# Mutating a minibinder against PhoU

The target is the phosphate-specific transport system accessory protein PhoU, from a bioreactor metagenome.

Target sequence: MTTDLRKIVTVMKASADLERIGDHAVSIAKSTIKVKGKKHDADIETAIAETALKVMDMVKEVLDAYVVLDAERAREIAARDTQIDAAAKNIYENCIEQMKQDPEIVLGGTNYMRISTYLERIGDYVTNISEWIIYLDSGEVVELNVHHKI

Starting binder sequence: DDDDDELRDKLRELSKKGDDIEIILAITPDILRDGRDDDDGEEYERLIKRVEKRFKRRFEEIEEILRELLERDDDDKDD

Structure prediction before any mutation:
């Protein structure tokens, strides 16, 4: 029996998306380290921590869904990206507001803004993986990314 | 079929490589919680570099396996 080229190519594409997720996760951690020794904002850091854990759950779940080719789960996981987009936008905007009020937060705050951008991008890459799961399951080509960017 | 089982096995290998990504994301709250001390930053940087190097090597290996599968599928078509 001949291996389906569609299956192999989509796994290659999903692997590339996962590598990009990994690169952005490393960037988040590096930016987080750069906040050490600078002035912190506890409310922004709480939002970052909560969002990072939500993104981590989405990455775990989309890979589990890929293993079993569960397209319905993939759509549900991709729909959670709206929450990540909103959280990232709020973090970004709150950083700007705190910078206006307290110049000492600027050095830490620029790293918070980078982190919010990287979290949003990981969410986007998770939706790409969800699209590959749906394509493998049904042959349907869908676009799950919405146009809500920071 | 046997091709579907092989694909499923490669997907499981890919999922295991995702564990390194989970490690990096999971330590973000810990770094934030440990406060302002620059001494801790060097230990976290070493951990992140070690995990990143392992993660990148694993993706190179996966890409080679997937390329081999594409070449094998091409040979089957010719026959």
């Amino acid at each position: 029996m001949t291996t389906d080229l569609r299956k192999i190519v989509t796994v290659m594409k999903a692997s590339a998306d996962l590598e990009r997720i990994g690169d952005h996760a490393v960037s988040i951690a590096k930016s987080t380290i750069k906040v050490k020794g600078k002035k912190h904002d506890a409310d922004i850091e709480t939002a970052i921590a909560e969002t990072a854990l939500k993104v981590m759950d989405m990455v775990k779940e989309v890979l589990d869904a890929y293993v079993v080719l569960d397209a319905e789960r993939a759509r549900e996981i991709a729909a959670r990206d709206t929450q990540i987009d909103a959280a990232a936008k709020n973090i970004y905007e709150n950083c700007i507001e705190q910078m206006k009020q307290d110049p000492e937060i600027v050095l830490g705050g620029t790293n918070y803004m980078r982190i919010s951008t990287y979290l949003e991008r990981i969410g986007d890459y998770v939706t790409n993986i969800s699209e590959w799961i749906i394509y493998l399951d049904s042959g349907e080509v869908v676009e799950l990314n919405v146009h809500h960017k920071i | 079929d046997d091709d579907d089982d092989e694909l499923r096995d490669k997907l499981r290998e890919l999922s295991k490589k995702g564990d390194d990504i989970e490690i990096i994301l999971a330590i973000t709250p810990d770094i934030l919680r440990d406060g302002r001390d620059d001494d801790d930053g060097e230990e976290y940087e070493r951990l992140i570099k070690r995990v990143e190097k392992r993660f990148k090597r694993r993706f190179e290996e996966i890409e080679e396996i997937l390329r081999e599968l594409l070449e094998r599928d091409d040979d089957d078509k010719d026959d």

All structures and binding effects described here are computed predictions, not measurements.

## Helix 1 and the polar side chains of helix 2

Step 1 mutates the binder with Glu22→Leu/Thr28→Val/Pro29→Val, and the predicted strength of binding grows. All three sit in helix 1. Leu22 keeps the glutamate's contacts with target Met56 and Lys60 and adds Val59. Val28 lies against target Ile28, Ala29 and Thr32, whereas threonine touched Ala52. Val29 retains target Leu53 but loses Ala49. Nonpolar side chains probably suit this greasy surface, and removing proline may steady the helix, though the contributions cannot be separated. This design becomes the template, the best so far and the base for further mutations.

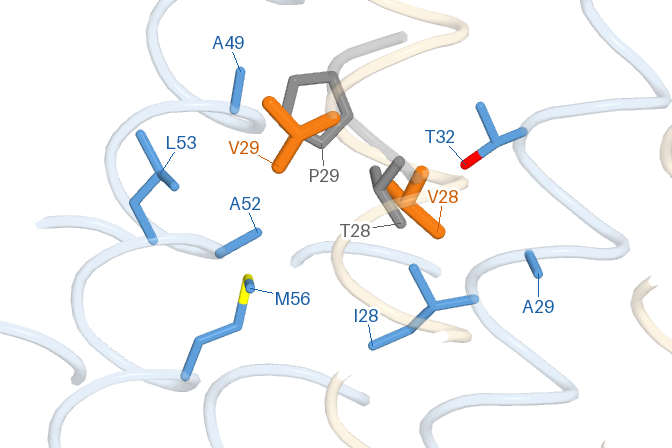
Thr28→Val/Pro29→Val near target Ile28, Ala29, Thr32 and Leu53, with old side chains in gray, new ones in orange and target residues in blue. These views use one predicted model apiece and draw its polar contacts as dashes; the discussion ignores those that don't recur across predictions.

Step 2 is Leu7→Ile/Val28→Ala/Lys56→Ala, which in the model seems to disfavor complex formation relative to the template. Ile7 keeps target Lys7 but loses Val11, and Ala28 reaches only target Ala29. In helix 2, Ala56 gives up the lysine's salt bridges to target Glu19 and Asp23. Any of these losses could be responsible, and the template stays.

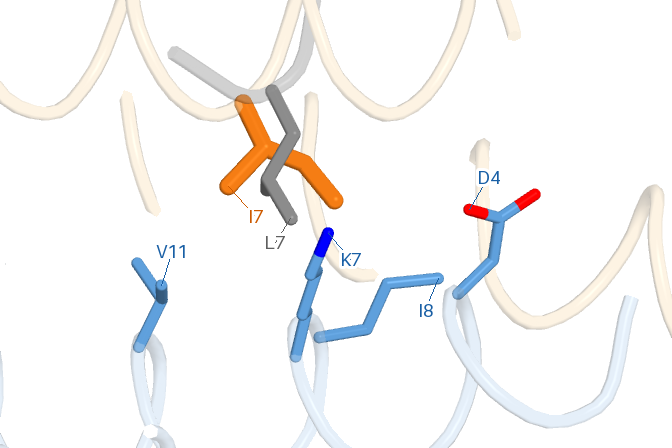
Leu7→Ile beside target Lys7, Ile8 and Val11.

Once Asp3→Glu/Leu32→Gly is made in step 3, the predicted interaction is severely undermined. Asp3 hydrogen-bonds to target Thr2 in the template, while Leu32, late in helix 1, nestles among target Thr32, Glu45, Ile48 and Ala49. The mutant cannot be placed reliably on the target and is dropped. Glycine removes that whole side chain and tends to loosen helices, making it the likelier cause.

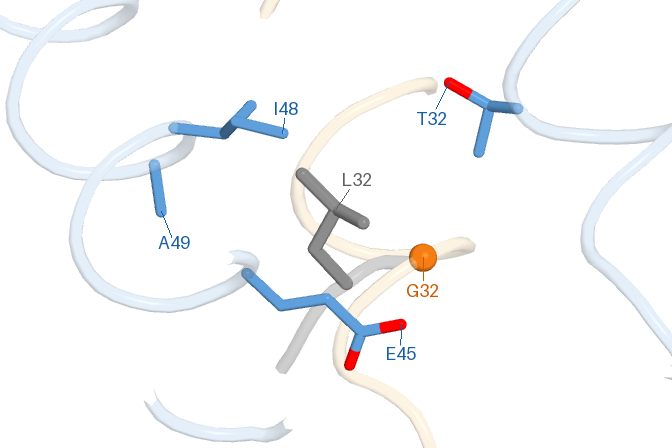
Leu32→Gly with target Thr32, Glu45, Ile48 and Ala49.

Step 4, Asp3→Glu/Glu45→Gln, honestly looks like a wash in the predictions. Glu3 trades the hydrogen bond to target Thr2 for a position near the like-charged target Asp4, and Gln45 touches target Ile33 just as glutamate did. The template is kept. Since Asp3→Glu is tolerated here, suspicion for step 3 falls more firmly on Leu32→Gly.

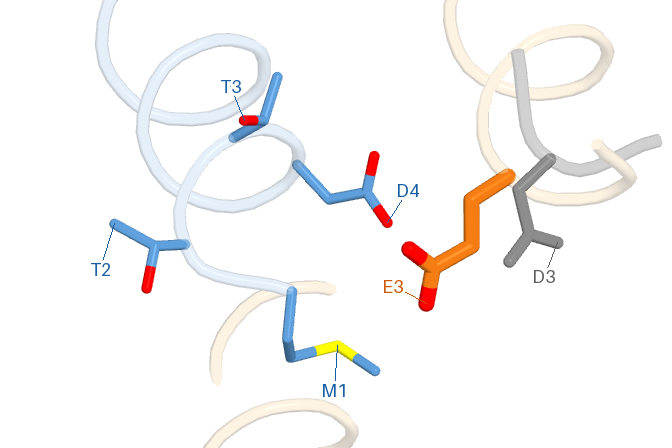
Asp3→Glu near target Thr2 and Asp4.

## Hydrophobic positions along both helices

Step 5 introduces Leu11→Val/Phe59→Tyr, and predicted affinity improves. In helix 1, Leu11 touched target Val11 and Tyr66; the smaller valine meets Tyr66 and Val67. In helix 2, Tyr59 keeps target Ser15 and Glu19 and exchanges Leu18 for Ala16. A ring with a polar tip may suit this partly polar patch, but neither mutation is tested alone. Both enter the template.

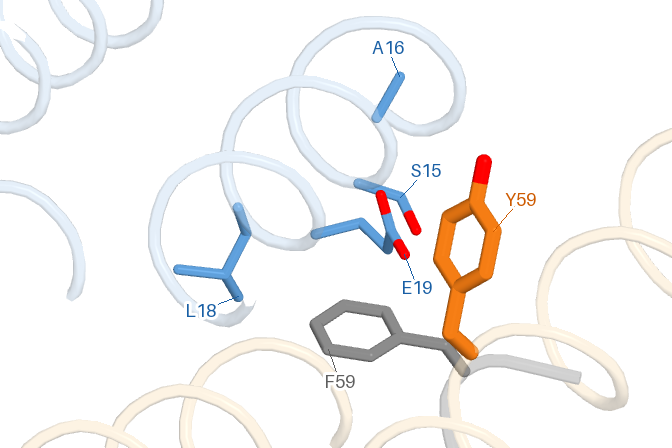
Phe59→Tyr against target Ser15, Ala16, Leu18 and Glu19.

The Leu70→Ile variant of step 6, set against the template, is predicted to be an equivalent binder. Late in helix 2, isoleucine still covers target Ile8 and Met12, though it no longer reaches Leu5. Either branched hydrophobe apparently serves here, and Leu70 stays.

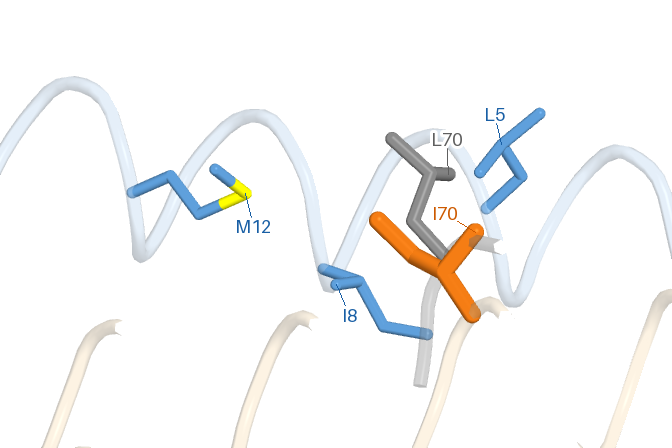
Leu70→Ile near target Leu5, Ile8 and Met12.

For Leu25→Val in step 7, the computed strength of binding shrinks sharply. Leu25, in helix 1, spans target Ala25 and Met56. Valine keeps Met56 and picks up Ala52 but loses Ala25, and binder Ile48 comes away from target Val26. The shorter side chain probably cannot fill the space between the target's helices, and it favors helix formation less. This lone mutation marks Leu25 as important, and it is retained.

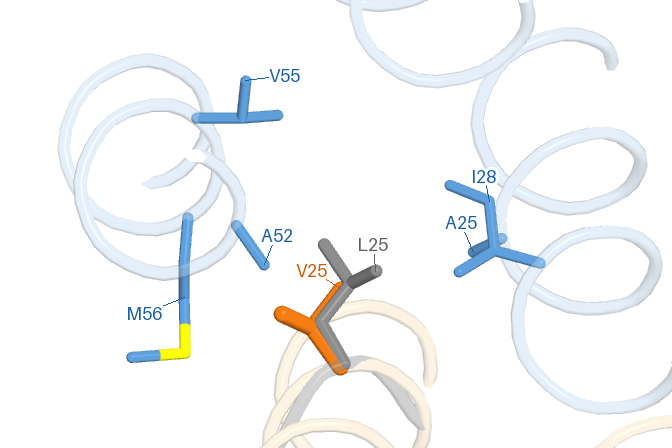
Leu25→Val among target Ala25, Ala52 and Met56.

Step 8, Leu14→Lys/Ala26→Ile/Lys56→Gln, seems to strongly disfavor complex formation in the model. In the template, Leu14 rests on target Ser15 and Leu18, Ala26 grazes target Met56, and Lys56 pairs with target Glu19 and Asp23. No dependable bound structure emerges for the mutant. A charge in a greasy site, crowding at position 26 and lost salt bridges are all plausible causes. The template is unchanged.

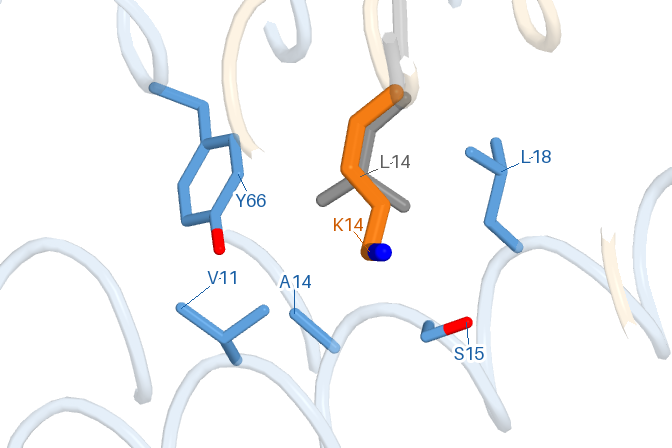
Leu14→Lys near target Val11, Ser15, Leu18 and Tyr66.

With Val11→Leu/Leu66→Ile in step 9, the modelled interaction is undermined. Leu11 touches target Tyr66 and Val67 as valine did, and Ile66, in helix 2, keeps target Val11 and Met12, so the contacts do not explain the decline. Together with step 5, it hints that valine fits position 11 better, although a second mutation is present both times. Neither change is kept.

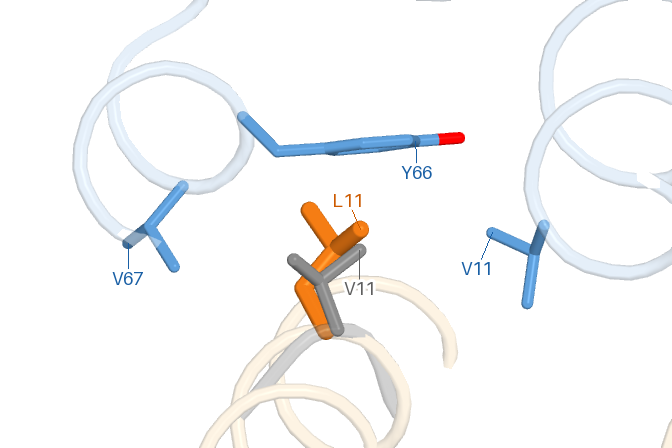
Val11→Leu beside target Val11, Tyr66 and Val67.

## The connecting loop and the helix faces

The Ala26→Gly/Arg36→Leu mutant of step 10 looks like an improvement in the predictions. Position 26 only brushes target Met56, before and after. In the loop, Arg36 hardly touched target Lys36, whereas Leu36 settles against both Ile33 and Lys36 of the target, while binder Tyr44 and Glu45 withdraw from Ile33. Replacing a positive charge beside a lysine with a hydrophobic cover plausibly helps, though Gly26 may contribute. Both are carried forward.

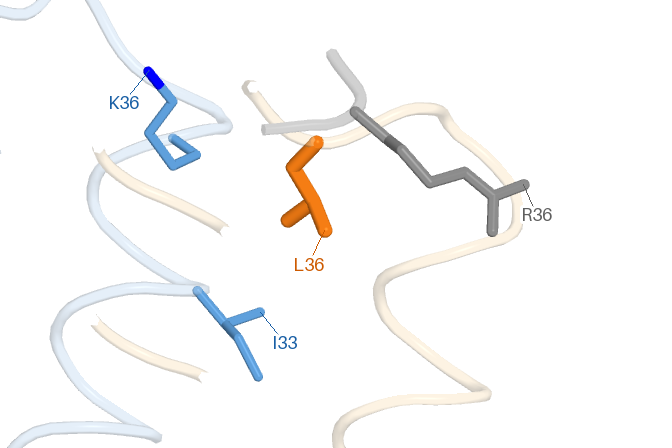
Arg36→Leu next to target Ile33 and Lys36.

In step 11, predicted affinity after Lys17→Asp/Gly35→Ala/Ile48→Leu is greatly reduced. Asp17, in helix 1, still touches target Leu18 but lacks the lysine's hydrogen bonds to Ser15, and it brings negative charge toward target Glu19. Ala35 may distort the loop, since binder Leu36 loses its hold on the target. Leu48 meets target Ala29 as isoleucine did. The cause remains open, and the template stands.

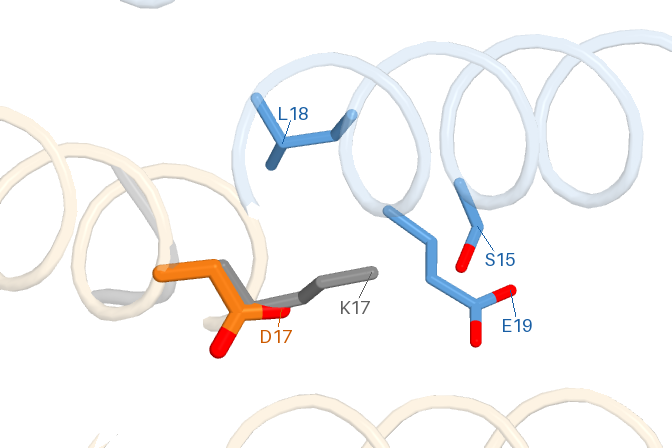
Lys17→Asp near target Ser15, Leu18 and Glu19.

Step 12 gives the Asp1→His/Ile48→Asn/Phe55→Tyr variant, predicted to be a much weaker binder than the template. Asp1 hydrogen-bonded to target Thr2, Ile48 lay on target Ala29, and Phe55 lay on target Glu19 and Gly22. None of the replacements holds a lasting contact, and binder Leu36 detaches too. Added polarity on the packing face of helix 2 is a likely cause, and the variant is discarded.

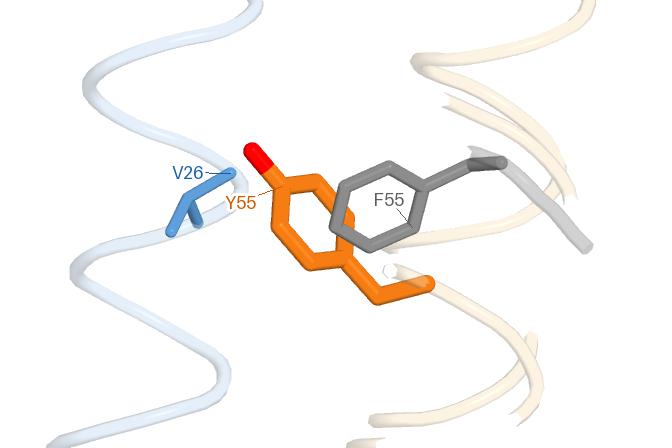
Phe55→Tyr near target Val26, with the old binder laid onto the new pose.

For Ile31→Thr in step 13, the predicted strength of binding shrinks. Near the end of helix 1, Ile31 touches target Thr32 and Lys36, while threonine reaches only Thr32. The smaller, more polar side chain probably covers less of the lysine's nonpolar stem. Ile31 stays.

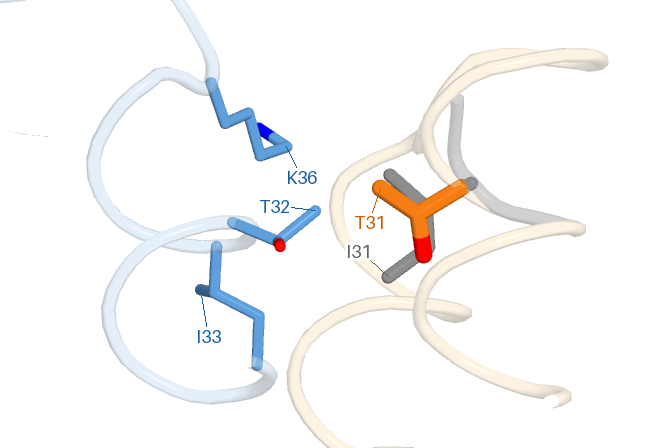
Ile31→Thr with target Thr32, Ile33 and Lys36.

## Around target Leu18 and the target's N-terminus

Relative to the template, Asp4→Ala/Ile21→Leu in step 14 seems to strongly disfavor the modelled complex. Asp4 only skimmed target Thr2, Thr3 and Lys7, and alanine makes no stable contact. Leu21, midway along helix 1, keeps target Ile21 and Gly22 and even adds Leu18. The contacts offer little explanation for so large a drop; side-chain shape at 21 or the lost charge near target Lys7 may matter. The pair is dropped.

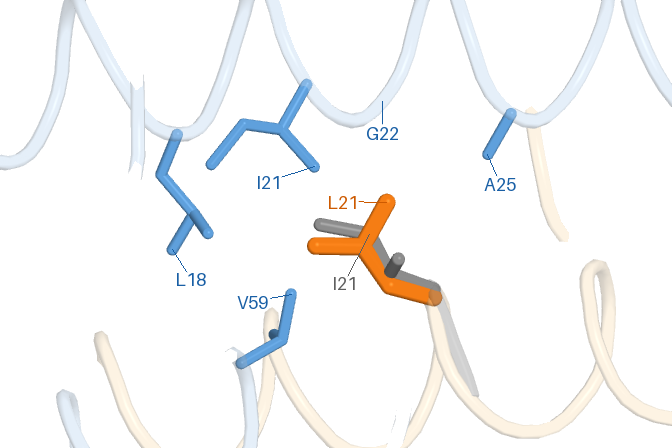
Ile21→Leu among target Leu18, Ile21 and Gly22.

Once Leu14→Met/Leu69→Met/Asp73→Tyr is made in step 15, the predicted interaction is strengthened. Leu14 touched target Ser15 and Leu18; the flexible methionine reaches Ala14, Ser15 and Tyr66. Late in helix 2, Met69 turns a glancing contact with target Ile8 into real packing, and Tyr73 lies on target Asp4 and Leu5, where aspartate scarcely met Thr3 and Leu5. Longer side chains seem to extend the buried surface. All three join the template, with the credit undivided.

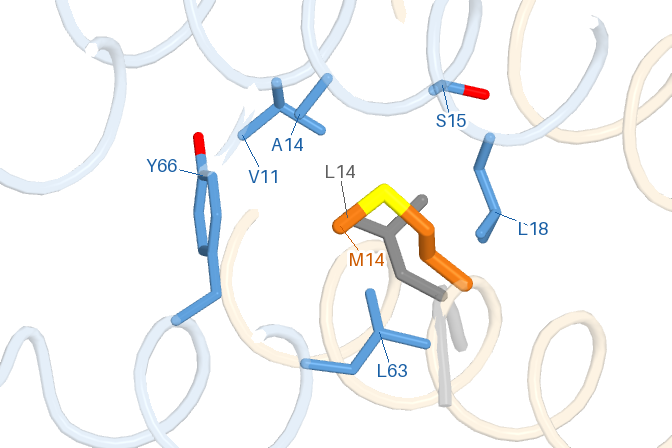
Leu14→Met with target Ala14, Ser15, Leu18 and Tyr66.

Step 16, Lys17→Met, also looks like an improvement in the model. In this template Lys17 has no persistent target contact, whereas methionine leans on target Leu18. A salt bridge also appears between binder Asp38 and target Lys36. An uncharged, greasy side chain probably suits the surface by Leu18, which agrees with the poor showing of the Asp17 variant in step 11. Met17 is adopted.

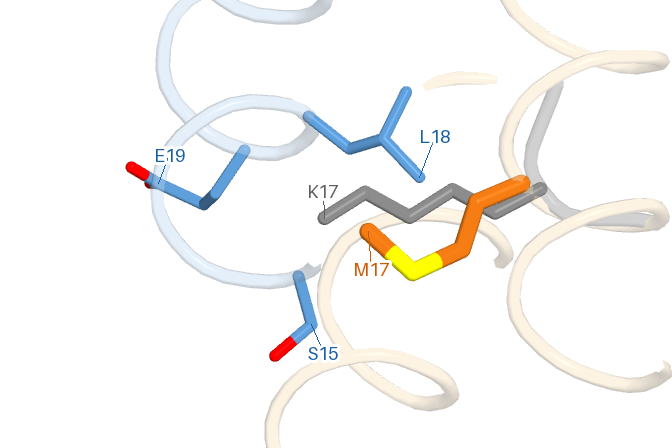
Lys17→Met beside target Ser15, Leu18 and Glu19.

Computed affinity after Asp3→Phe/Gly18→Val, step 17, is essentially unchanged. Phe3 moves from target Thr3 to Asp4 and Ile8. Val18 meets target Leu18, Val59, Lys60 and Leu63, where glycine was only just in reach of Val59 and Leu63. However, binder Leu7 and Met69 lose target Ile8, and the Asp38 salt bridge disappears. Gains and losses may cancel, and the template is kept.

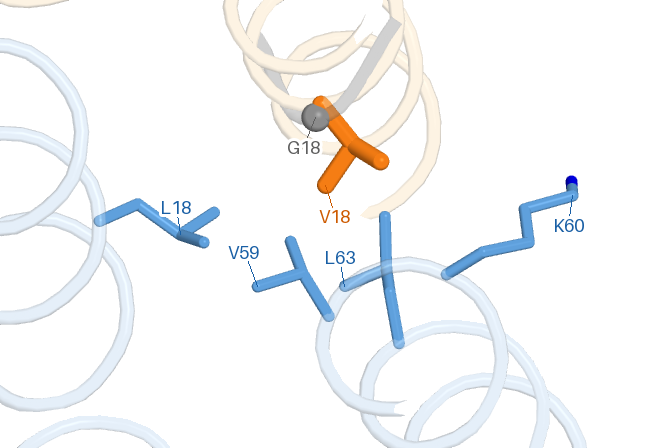
Gly18→Val among target Leu18, Val59, Lys60 and Leu63.

## Near target Val11 and Ile33

In step 18, the Lys10→Ala/Tyr44→Phe/Ile65→Thr variant is a predicted equal of the template. Before and after, position 10 merely skims target Val11, position 44 skims target Ile33, and position 65 has no regular partner. These sites probably lie too far out to matter much, so nothing is carried forward.

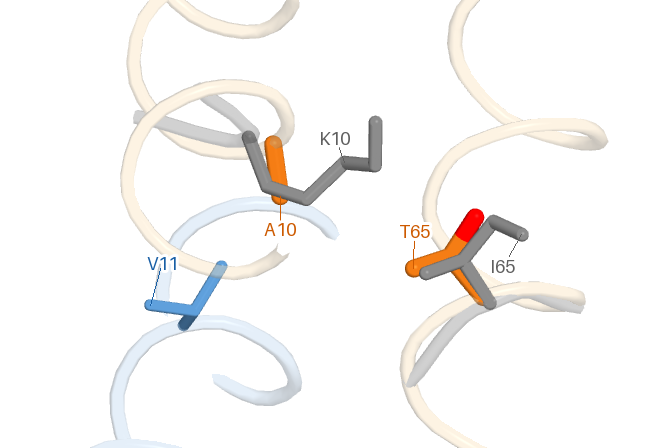
Lys10→Ala/Ile65→Thr, shown with target Val11.

For Lys10→Ala/Tyr44→Phe/Asp78→Asn in step 19, the predicted strength of binding persists. Ala10 and Phe44 again remain at the margin, and position 78, near the binder's C-terminus, does not engage the target as either residue. This supports the tolerance seen in step 18, and the template stays.

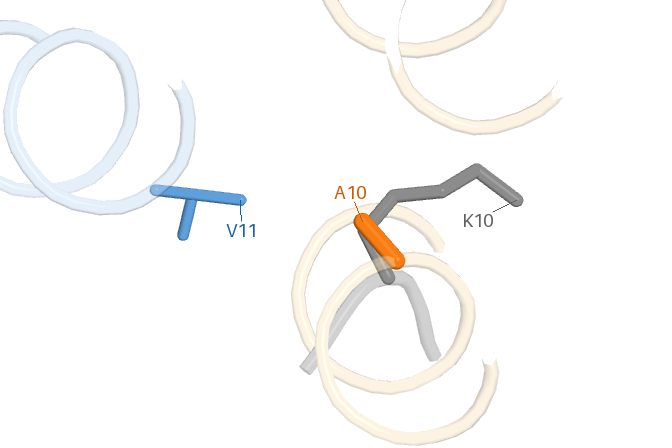
Lys10→Ala beside target Val11.

## The resulting complex

The best design is the template from step 16, carrying the mutations of steps 1, 5, 10, 15 and 16. It is predicted to bind far better than the starting design, with a confidently modelled interface.

Final binder sequence: DDDDDELRDKVREMSKMGDDILIILGIVVDILRDGLDDDDGEEYERLIKRVEKRFKRRYEEIEEILREMLERYDDDKDD

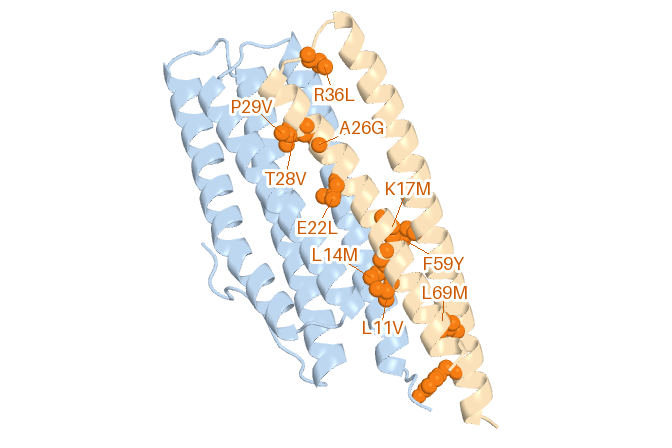
The whole final complex, with the target in pale blue, the binder in pale orange and side chains that differ from the start as orange spheres.

## What PhoU wants from a binder

The predictions favor a long nonpolar face on binder helix 1. Single mutations give the clearest evidence: leucine over valine at 25, between target Ala25 and Met56; isoleucine over threonine at 31; and methionine over lysine at 17, against target Leu18. Combined mutations also point to Leu32 near target Ile48 and Ala49, and more tentatively to Val11, Met14, Ile21, Leu22, Val28, Val29 and the loop's Leu36.

On helix 2, the favored design keeps Ile48 and Phe55 nonpolar, lays Tyr59 by target Ser15 and Glu19, and covers target Leu5, Ile8, Val11 and Met12 with Leu66, Met69, Leu70 and Tyr73. Binder Lys56 complements target Glu19 and Asp23. Both variants lacking it fare worse, though each carries other mutations.

The predictions argue against shortening Leu25 or Leu32 and against adding charge or polarity to the packing faces. Even conservative swaps need care, since Ile21→Leu and Leu66→Ile both occur in variants predicted to be weaker. Binder positions 3, 10, 44, 45, 65, 70 and 78 appear tolerant of the substitutions tried, and extra contacts alone do not guarantee better predicted binding.